Editing a nanobody against a DUF732 domain-containing protein

Target, a DUF732 domain-containing protein: MRRALSAALITLALAGCSAPSQSEPQPTTTESKPAVPKVTEEQSADLLKRISPVAPKFTQEEIATNSRYVCAAILQGGSDKALVATVVKHFNRADDPIADTEAAGVVEAIRANGFCQENGAS

Starting nanobody: EVQLVESGGGVVQPGGSLRLSCAASGSIPNVSRMAWYRQAPGKQRELVALIRSSGKTYSADSVKGRFTISRVNAKDTVYLQMNSLRPEDTALYYCYMLSVRGPRFYEYWGQGTLVTVSS

Here is the predicted structure of the unmutated complex.
């Protein structure tokens, strides 16, 4: 009686996870978040001109600060819905709430201003 | 060129009522809000009331409970019902509409209608 059961049990060579040979530069694990550009005085005045119709109770300084929060979301690759939600979060007031269509316009106005660009382009 | 035309201003005694009307001379695309502002002599222009395309409204604390903003659906027409008028409500009242078109916000202003509350 032969039982040639190949005990080839091998091994499951699967340790698939045992050799993560990623040779990409293991970054020093520095945070990969893009730096949010500062807003110059000229850019701040332009943001005020573009955005004040839908945020009339915000000062120039508040608009610039809030636009930097929206820029952070833009640079992180946020979806259109996520960008609108970010504008609503930062530009909404109980006595003058911003509508979603207005918030979408604010995202486009921030892009058109030009301050919001990735660092390292030059 | 679309213009906003106000009407309904006038002289009234304290405690009286007026109804302001504002109509656009043509169609304005994508109106996100309609509002009434006022400017009293020697003062800055201030928001009195607004209504959004959703129908949600806001009124300034100084007029809350006395003034009511409303709109005609499907038309670019807005009203301000002013009750229990006081001398401090004397001002030039301006109609305002905001159109949102991509990255641009287009503001439309009326020329104003005068409201005088005096005994």
């Amino acid at each position: 009686m032969r039982r040639a059961l190949s005990a080839a049990l091998i091994t499951l060579a699967l340790a698939g996870c045992s050799a993560p040979s990623q040779s990409e530069p293991q970054p020093t694990t520095t945070e990969s978040k893009p730096a949010v550009p500062k807003v110059t005085e000229e850019q701040s005045a332009d943001l005020l001109k573009r955005i004040s119709p839908v945020a009339p109770k915000f000062t120039q300084e508040e608009i610039a600060t809030n636009s930097r929060y929206v820029c952070a979301a833009i640079l992180q690759g946020g979806s259109d819905k996520a960008l609108v939600a970010t504008v609503v979060k930062h530009f909404n007031r109980a006595d003058d709430p911003i509508a979603d269509t207005e918030a979408a316009g604010v995202v486009e106005a921030i892009r058109a201003n030009g301050f919001c660009q990735e660092n390292g382009a030059s | 060129e679309v213009q906003l035309v106000e009407s309904g201003g006038g002289v009234v005694q304290p405690g009286g009522s007026l109804r302001l009307s504002c109509a656009a001379s043509g169609s304005i695309p994508n109106v996100s809000r309609m509002a009434w502002y006022r400017q009293a002599p020697g003062k800055q222009r201030e928001l009195v009331a607004l209504i959004r395309s959703s129908g949600k409204t806001y009124s300034a604390d100084s007029v809350k409970g006395r003034f009511t903003i409303s709109r005609v659906n499907a038309k670019d027409t807005v009203y301000l019902q002013m009750n229990s008028l006081r001398p401090e409500d004397t001002a030039l009242y301006y109609c305002y509409m905001l159109s949102v078109r991509g990255p641009r916000f287009y503001e439309y202003w009326g020329q104003g209608t005068l409201v005088t509350v005096s005994s």

The target site combined a helical patch around R50, P53 and V54, a helical stretch from T101 to A109, and loops carrying P56 and D95 to I98. It offered small hydrophobic surfaces beside the acidic D95, D96, E102 and E108. Residues are numbered sequentially along each chain, without an antibody numbering scheme.

All structures, and all judgments of whether an edit raised or lowered binding, were computed rather than measured. Each design was made from, and compared with, the best sequence so far, called the parent sequence.

Design 1. S32Y/Y96E changed the binder's S32 in CDR1, which hydrogen-bonded to and rested against target E102, and its Y96 in CDR3, which grazed target P53. With these edits, affinity was expected to fall sharply. No reliable complex emerged, and both edits were dropped. Added bulk at 32 or a charge near the proline could have been responsible.

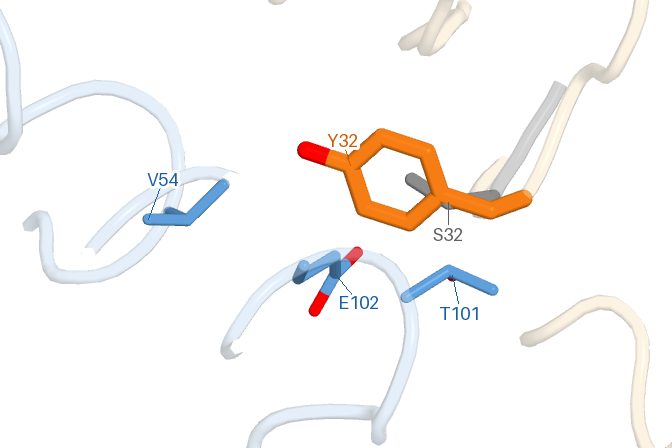
S32Y near target V54, T101 and E102, overlaid on the parent pose, with the old side chain gray, the new one orange and target residues blue. Each close-up shows one of several predicted models, with close polar atoms joined by dashes; the discussion ignores those that don't recur across predictions.

Design 2. G102I/F105M altered the binder's CDR3, where G102 lightly touched target G105 and E108, and F105 lay against target R50, P53, V54, G105 and V106. Predicted affinity went far down, and the pair was discarded. The binder could not be placed with confidence, perhaps because it had lost a ring spanning two helices, or because isoleucine crowded the loop.

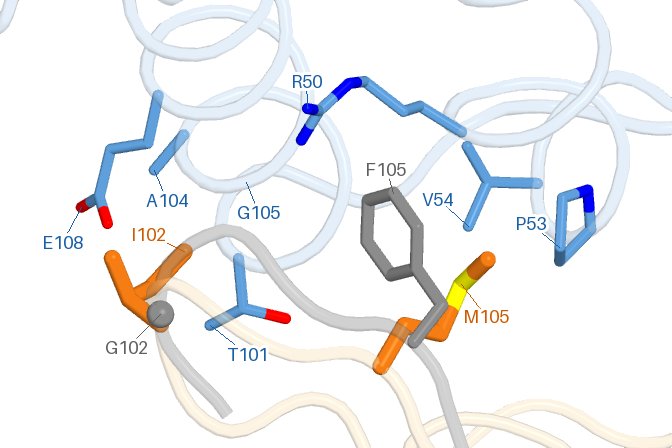
G102I/F105M on the parent pose, with target R50, P53, V54, G105 and E108.

Design 3. L98Y enlarged a CDR3 leucine that made only glancing contact with target P53, V54 and E102. Computed affinity was severely compromised, so leucine stayed. The model gave no dependable binding mode, suggesting that this lightly engaged position had little room for a rigid ring.

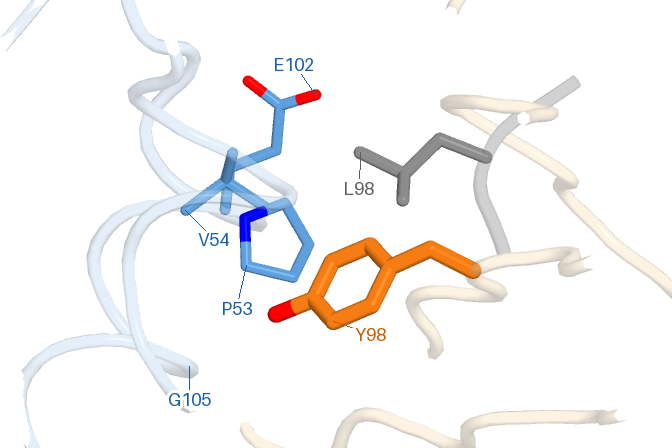
L98Y with target P53, V54, E102 and G105.

Design 4. S32Y alone replaced the binder serine that hydrogen-bonded to target E102. Grafting it onto the parent sequence greatly loosened the predicted grip, and it was rejected. No convincing complex formed, so this edit could by itself account for design 1. Tyrosine probably carried its hydroxyl too far out to reproduce the serine's bond.

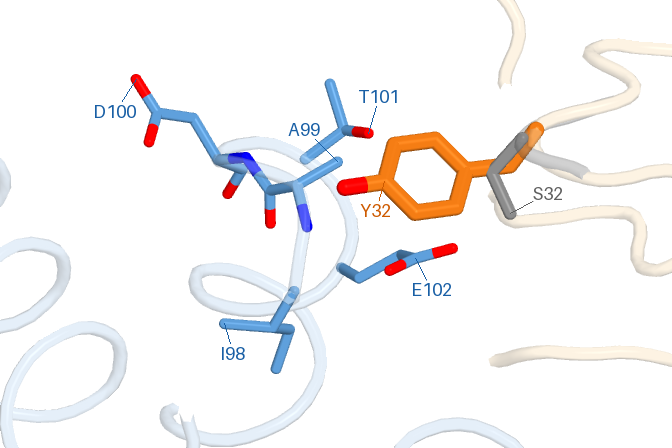
S32Y on the parent pose, beside target I98 to E102.

Design 5. R33Q/E107T replaced the binder's R33 in CDR1, which formed salt bridges with target D96 and E102, and its E107 in CDR3, which leaned on target P53. The variant was predicted to be a far weaker binder than the parent sequence and was set aside. Its placement was uncertain, leaving no contacts to show which edit was responsible.

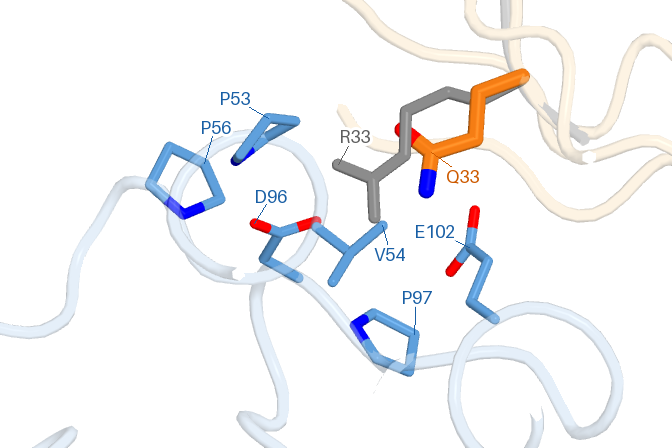
R33Q on the parent pose, with target P53, D96 and E102.

Design 6. F105W enlarged the binder ring lying across target R50, P53, V54, G105 and V106. With tryptophan there, affinity was expected to decrease steeply, and phenylalanine was retained. No trustworthy arrangement was found. Aromatic character alone was apparently insufficient, and the surface between the helices may have required phenylalanine's size and shape.

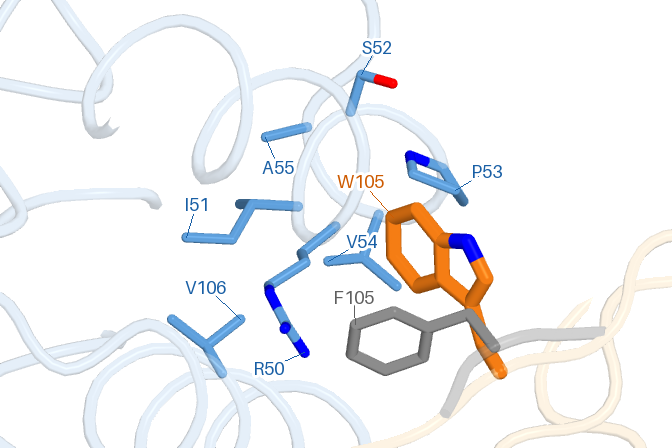
F105W on the parent pose, with target R50, P53, V54 and V106.

Design 7. R52K/F105L changed that same ring and the binder's R52 in CDR2, which formed a salt bridge with target E102, rested on target P97 and hydrogen-bonded to its backbone. Predicted affinity went down, and neither edit was kept. The complex could not be modelled reliably. Although charge and hydrophobicity were conserved, lysine lacked arginine's array of hydrogen-bond donors and leucine lacked a flat face, and either may have mattered.

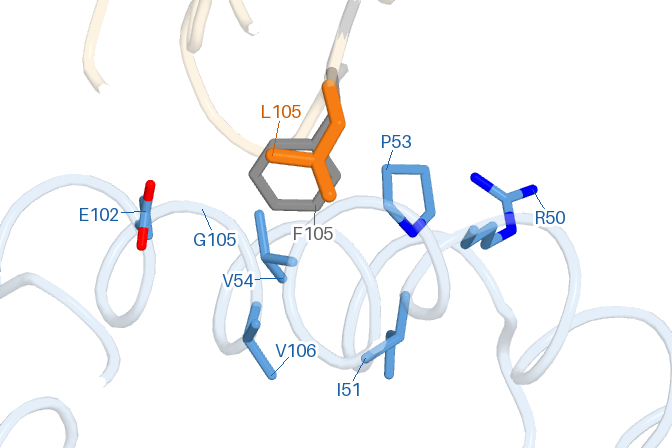
F105L on the parent pose, with target R50, P53, V54, G105 and V106.

Design 8. R33A cut the binder arginine that paired with target D96 and E102 back to a methyl group. Computed affinity was greatly improved, and this became the parent sequence. The binder shifted, with A33 only brushing target P53. Binder L50 settled against target P53 and P56, and binder R52 gained a hydrogen bond to the backbone of target V54, while binder F105 and E107 lost their packing against P53. The long arginine had probably obstructed a better fit, at a cost exceeding the value of its salt bridges. Glutamine in design 5 may still have been too large, though E107T clouded that comparison.

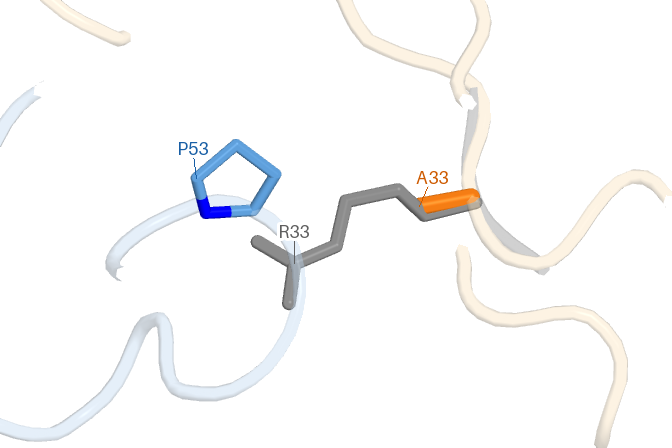
R33A beside target P53, with the old binder overlaid on the new pose.

Design 9. Y58L replaced a CDR2 tyrosine that lay against target P56, K57 and D96 and hydrogen-bonded to D96. Adding it to the parent sequence loosened the modelled grip, so tyrosine stayed. Leucine kept only the P56 contact, presumably because it lacked both the reach and the hydroxyl to engage the aspartate.

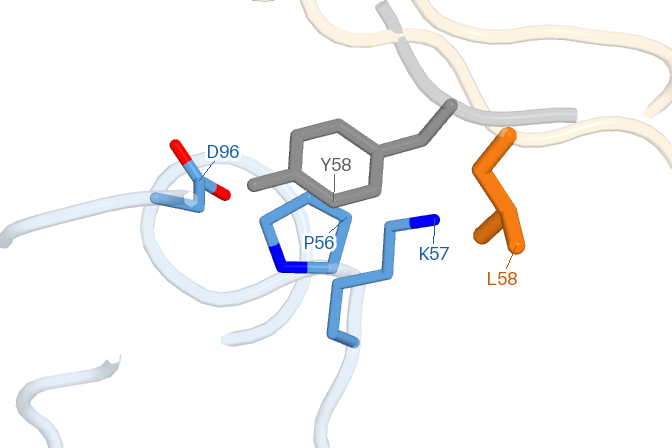
Y58L with target P56, K57 and D96.

Design 10. Y58H/P103L changed the same tyrosine and the binder's P103 in CDR3, which sat against target A104 and E108. The variant was predicted to bind more weakly than the parent sequence and was dropped. H58 touched target P56 and hydrogen-bonded to its backbone, while L103 kept only A104. Binder positions 52, 56 and 58 all lost packing against target D96, a plausible cause, although the two edits were not tested apart.

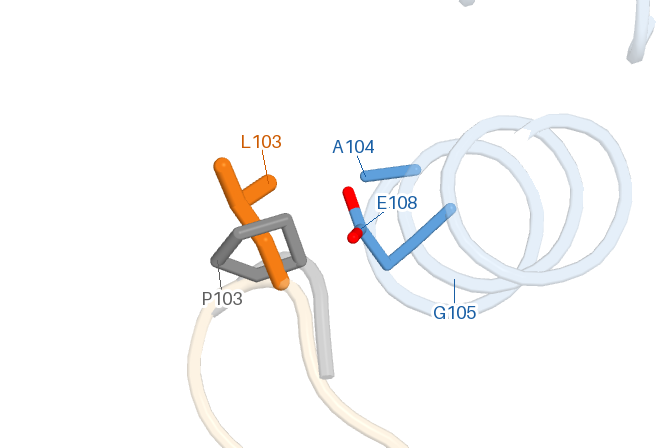
P103L with target A104, G105 and E108.

Design 11. R52S/F105L shortened two binder side chains. R52 by now formed salt bridges with target D96 and E102, hydrogen-bonded to the backbone of V54 and P97, and lay against V54, P56 and D96. Binder F105 covered target V54, G105 and V106. Affinity was expected to drop sharply, and the edits were rejected. In a shifted complex, S52 just reached V54, and L105 moved to target K49 and R50. Binder A33 gained packing on target P53 and binder K56 traded target D96 for a salt bridge with E102, but binder S32 lost its bond to E102 and binder L50 left target P56. The new contacts apparently could not replace the old network.

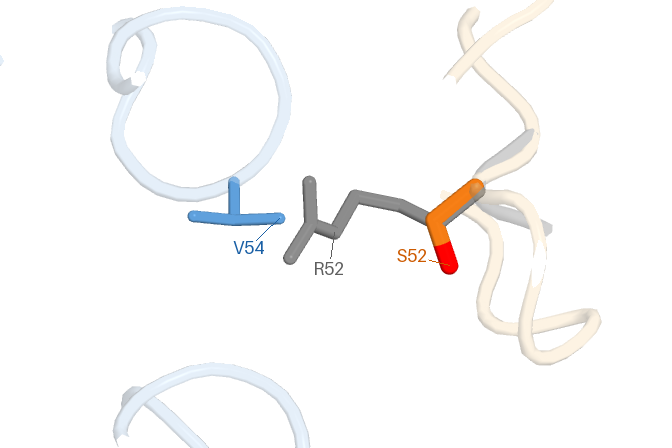
R52S beside target V54, with the old binder overlaid on the new pose.

Design 12. R52F/F105S put a ring in place of the binder arginine bridging target D96 and E102, and a serine in place of the ring on target V54, G105 and V106. Predicted affinity fell steeply, leaving the parent sequence unchanged. No binding mode was credible, probably because a charged anchor and a hydrophobic one were removed together.

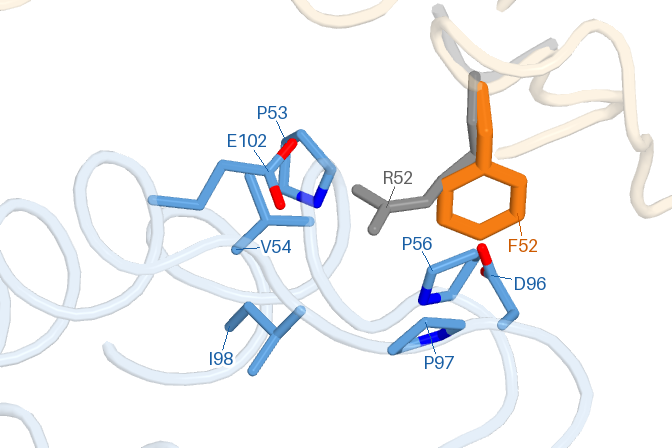
R52F on the parent pose, with target V54, D96, P97 and E102.

Design 13. S32V/R52L placed aliphatic side chains at two binder positions that made polar contacts with target E102. Computed affinity was badly compromised, and both edits were discarded. The binder found no well-defined position. The likely cost was covering a carboxylate while removing its hydrogen-bond partners.

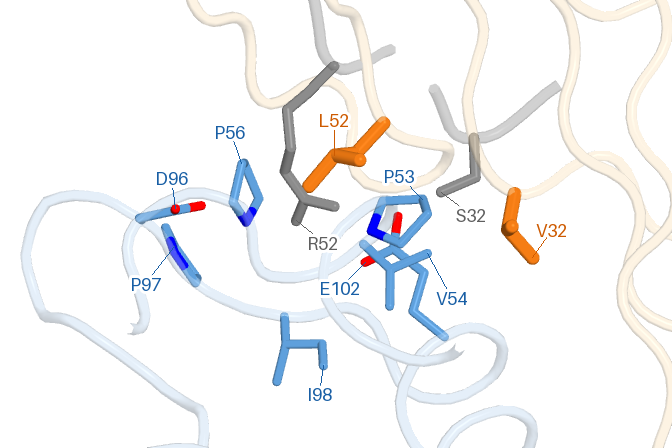
S32V/R52L with target V54, D96, P97 and E102.

Design 14. R52M/F105W exchanged the binder arginine between target D96 and E102 for a long neutral chain, and enlarged the ring on target V54, G105 and V106. Grafting the pair onto the parent sequence greatly weakened its predicted hold, so neither was kept. No reliable complex resulted. Methionine could not form arginine's polar bonds, and tryptophan had already fared poorly alone, so both may have contributed.

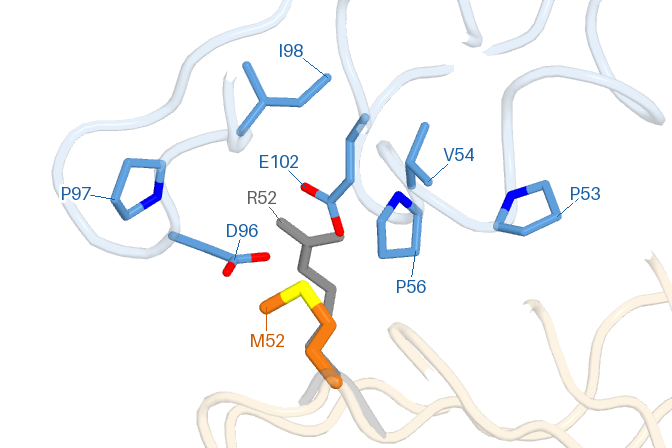
R52M on the parent pose, with target V54, D96, P97 and E102.

Design 15. L50E/K56E changed the binder's CDR2, where L50 rested on target P53 and P56, and K56 formed a salt bridge with target D95 and touched D96. The variant was modelled as a much weaker binder than the parent sequence and was abandoned. Its placement was unresolved. One glutamate probably put charge against nonpolar prolines, while the other may have been repelled by the aspartates.

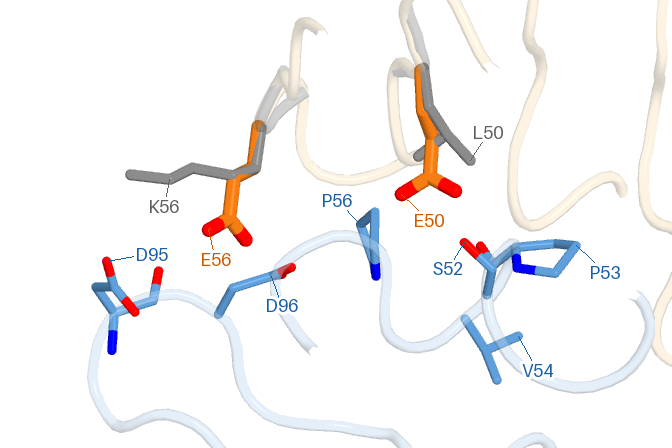
L50E/K56E on the parent pose, with target P53, P56, D95 and D96.

Design 16. S53R/Y96F changed the binder's S53 in CDR2, which had no persistent target contact, and its Y96, which now lay against target P53. With these edits, affinity was expected to increase, and both entered the parent sequence. F96 still touched P53, and R53 found no lasting partner, so the contacts did not explain the gain. A less polar ring or extra positive charge near an acidic site might have helped.

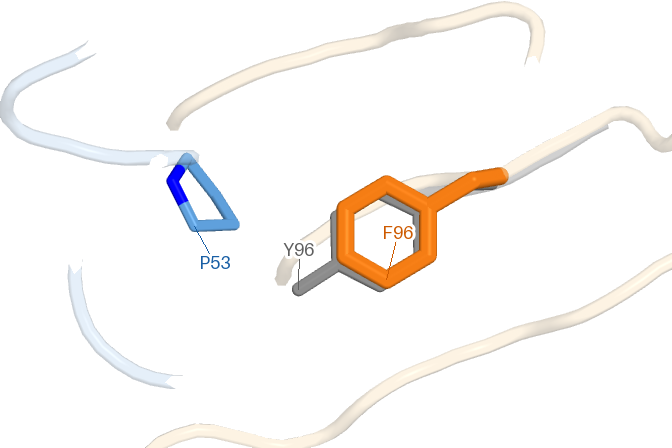
Y96F beside target P53.

Design 17. V100A/P103S altered the binder's CDR3, where V100 pressed against target T101 and E102, and P103 against target A104 and E108. Predicted affinity went up, and both edits were carried forward. A100 kept the E102 contact, while S103 only skimmed target A104, G105 and E108. Binder R104 gained packing against target E108, as did binder A33 against target P53. A slimmer, more flexible loop may have let other residues settle closer, though neither edit could be credited alone.

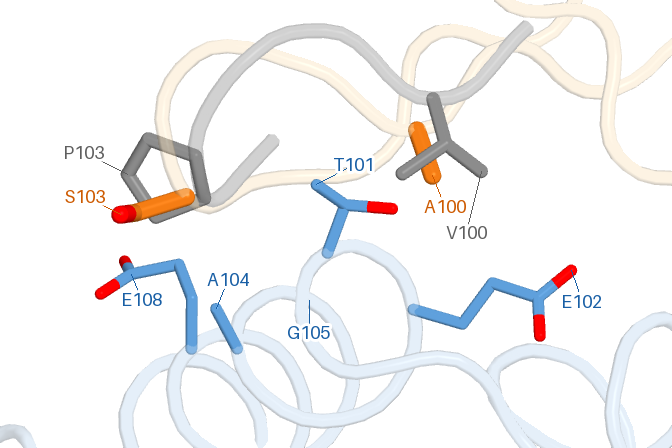
V100A/P103S with target T101, E102, A104, G105 and E108.

Design 18. R52S/S54T replaced the binder's R52, still engaged with target V54, P56, D96, P97 and E102, and its S54, which grazed target D96. Computed affinity was severely compromised, and the parent sequence stood. No dependable complex emerged. Losing the arginine's network was the likelier cause, although threonine may have contributed.

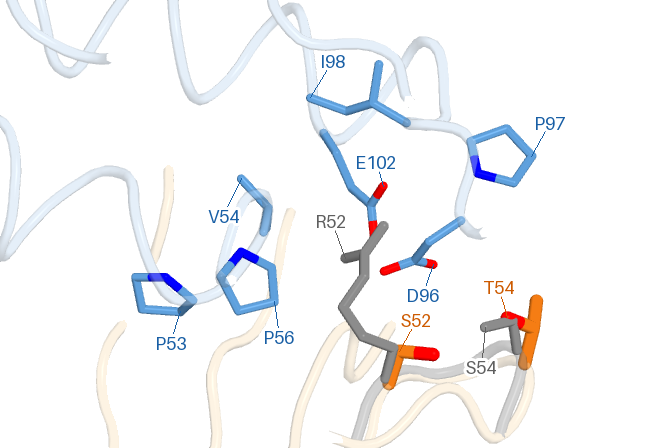
R52S/S54T on the parent pose, with target V54, P56, D96, P97 and E102.

The best sequence overall was design 17, carrying R33A/S53R/Y96F/V100A/P103S. It was predicted to bind far better than the starting nanobody, and its interface was modelled with confidence.

Final nanobody: EVQLVESGGGVVQPGGSLRLSCAASGSIPNVSAMAWYRQAPGKQRELVALIRRSGKTYSADSVKGRFTISRVNAKDTVYLQMNSLRPEDTALYYCFMLSARGSRFYEYWGQGTLVTVSS

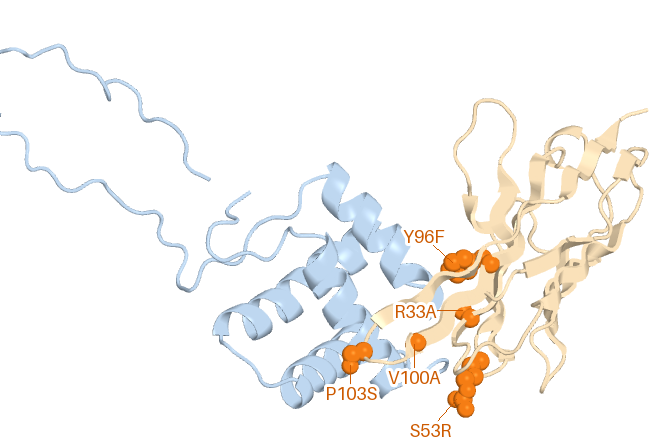
The final complex, with the target pale blue, the binder pale orange and side chains that differ from the start as orange spheres.

The predictions favored a binder that met the target's acidic residues with well-placed donors. Binder R52 reached target D96, E102 and the P97 backbone, while the small hydroxyl side chain of binder S32 also bonded to E102. Every design lacking R52 fared worse, although each carried a second edit. On the nonpolar surfaces, the predictions favored binder F105 across target V54, G105, V106 and A109, hydrophobic L50 and F96 against target P53, and Y58 against target P56. Binder K56 and R104 added packing against target D96 and E108, respectively.

The predictions also favored leaving room. Alanine at binder position 33 gave the one large gain despite removing two salt bridges, and small residues at 100 and 103 helped as a pair, as did S53R/Y96F. They argued against tyrosine at binder positions 32 or 98, tryptophan at 105 and leucine at 58. Less directly, through paired edits, they also disfavored other replacements of F105, any replacement of R52, and acidic side chains facing the target's prolines and aspartates.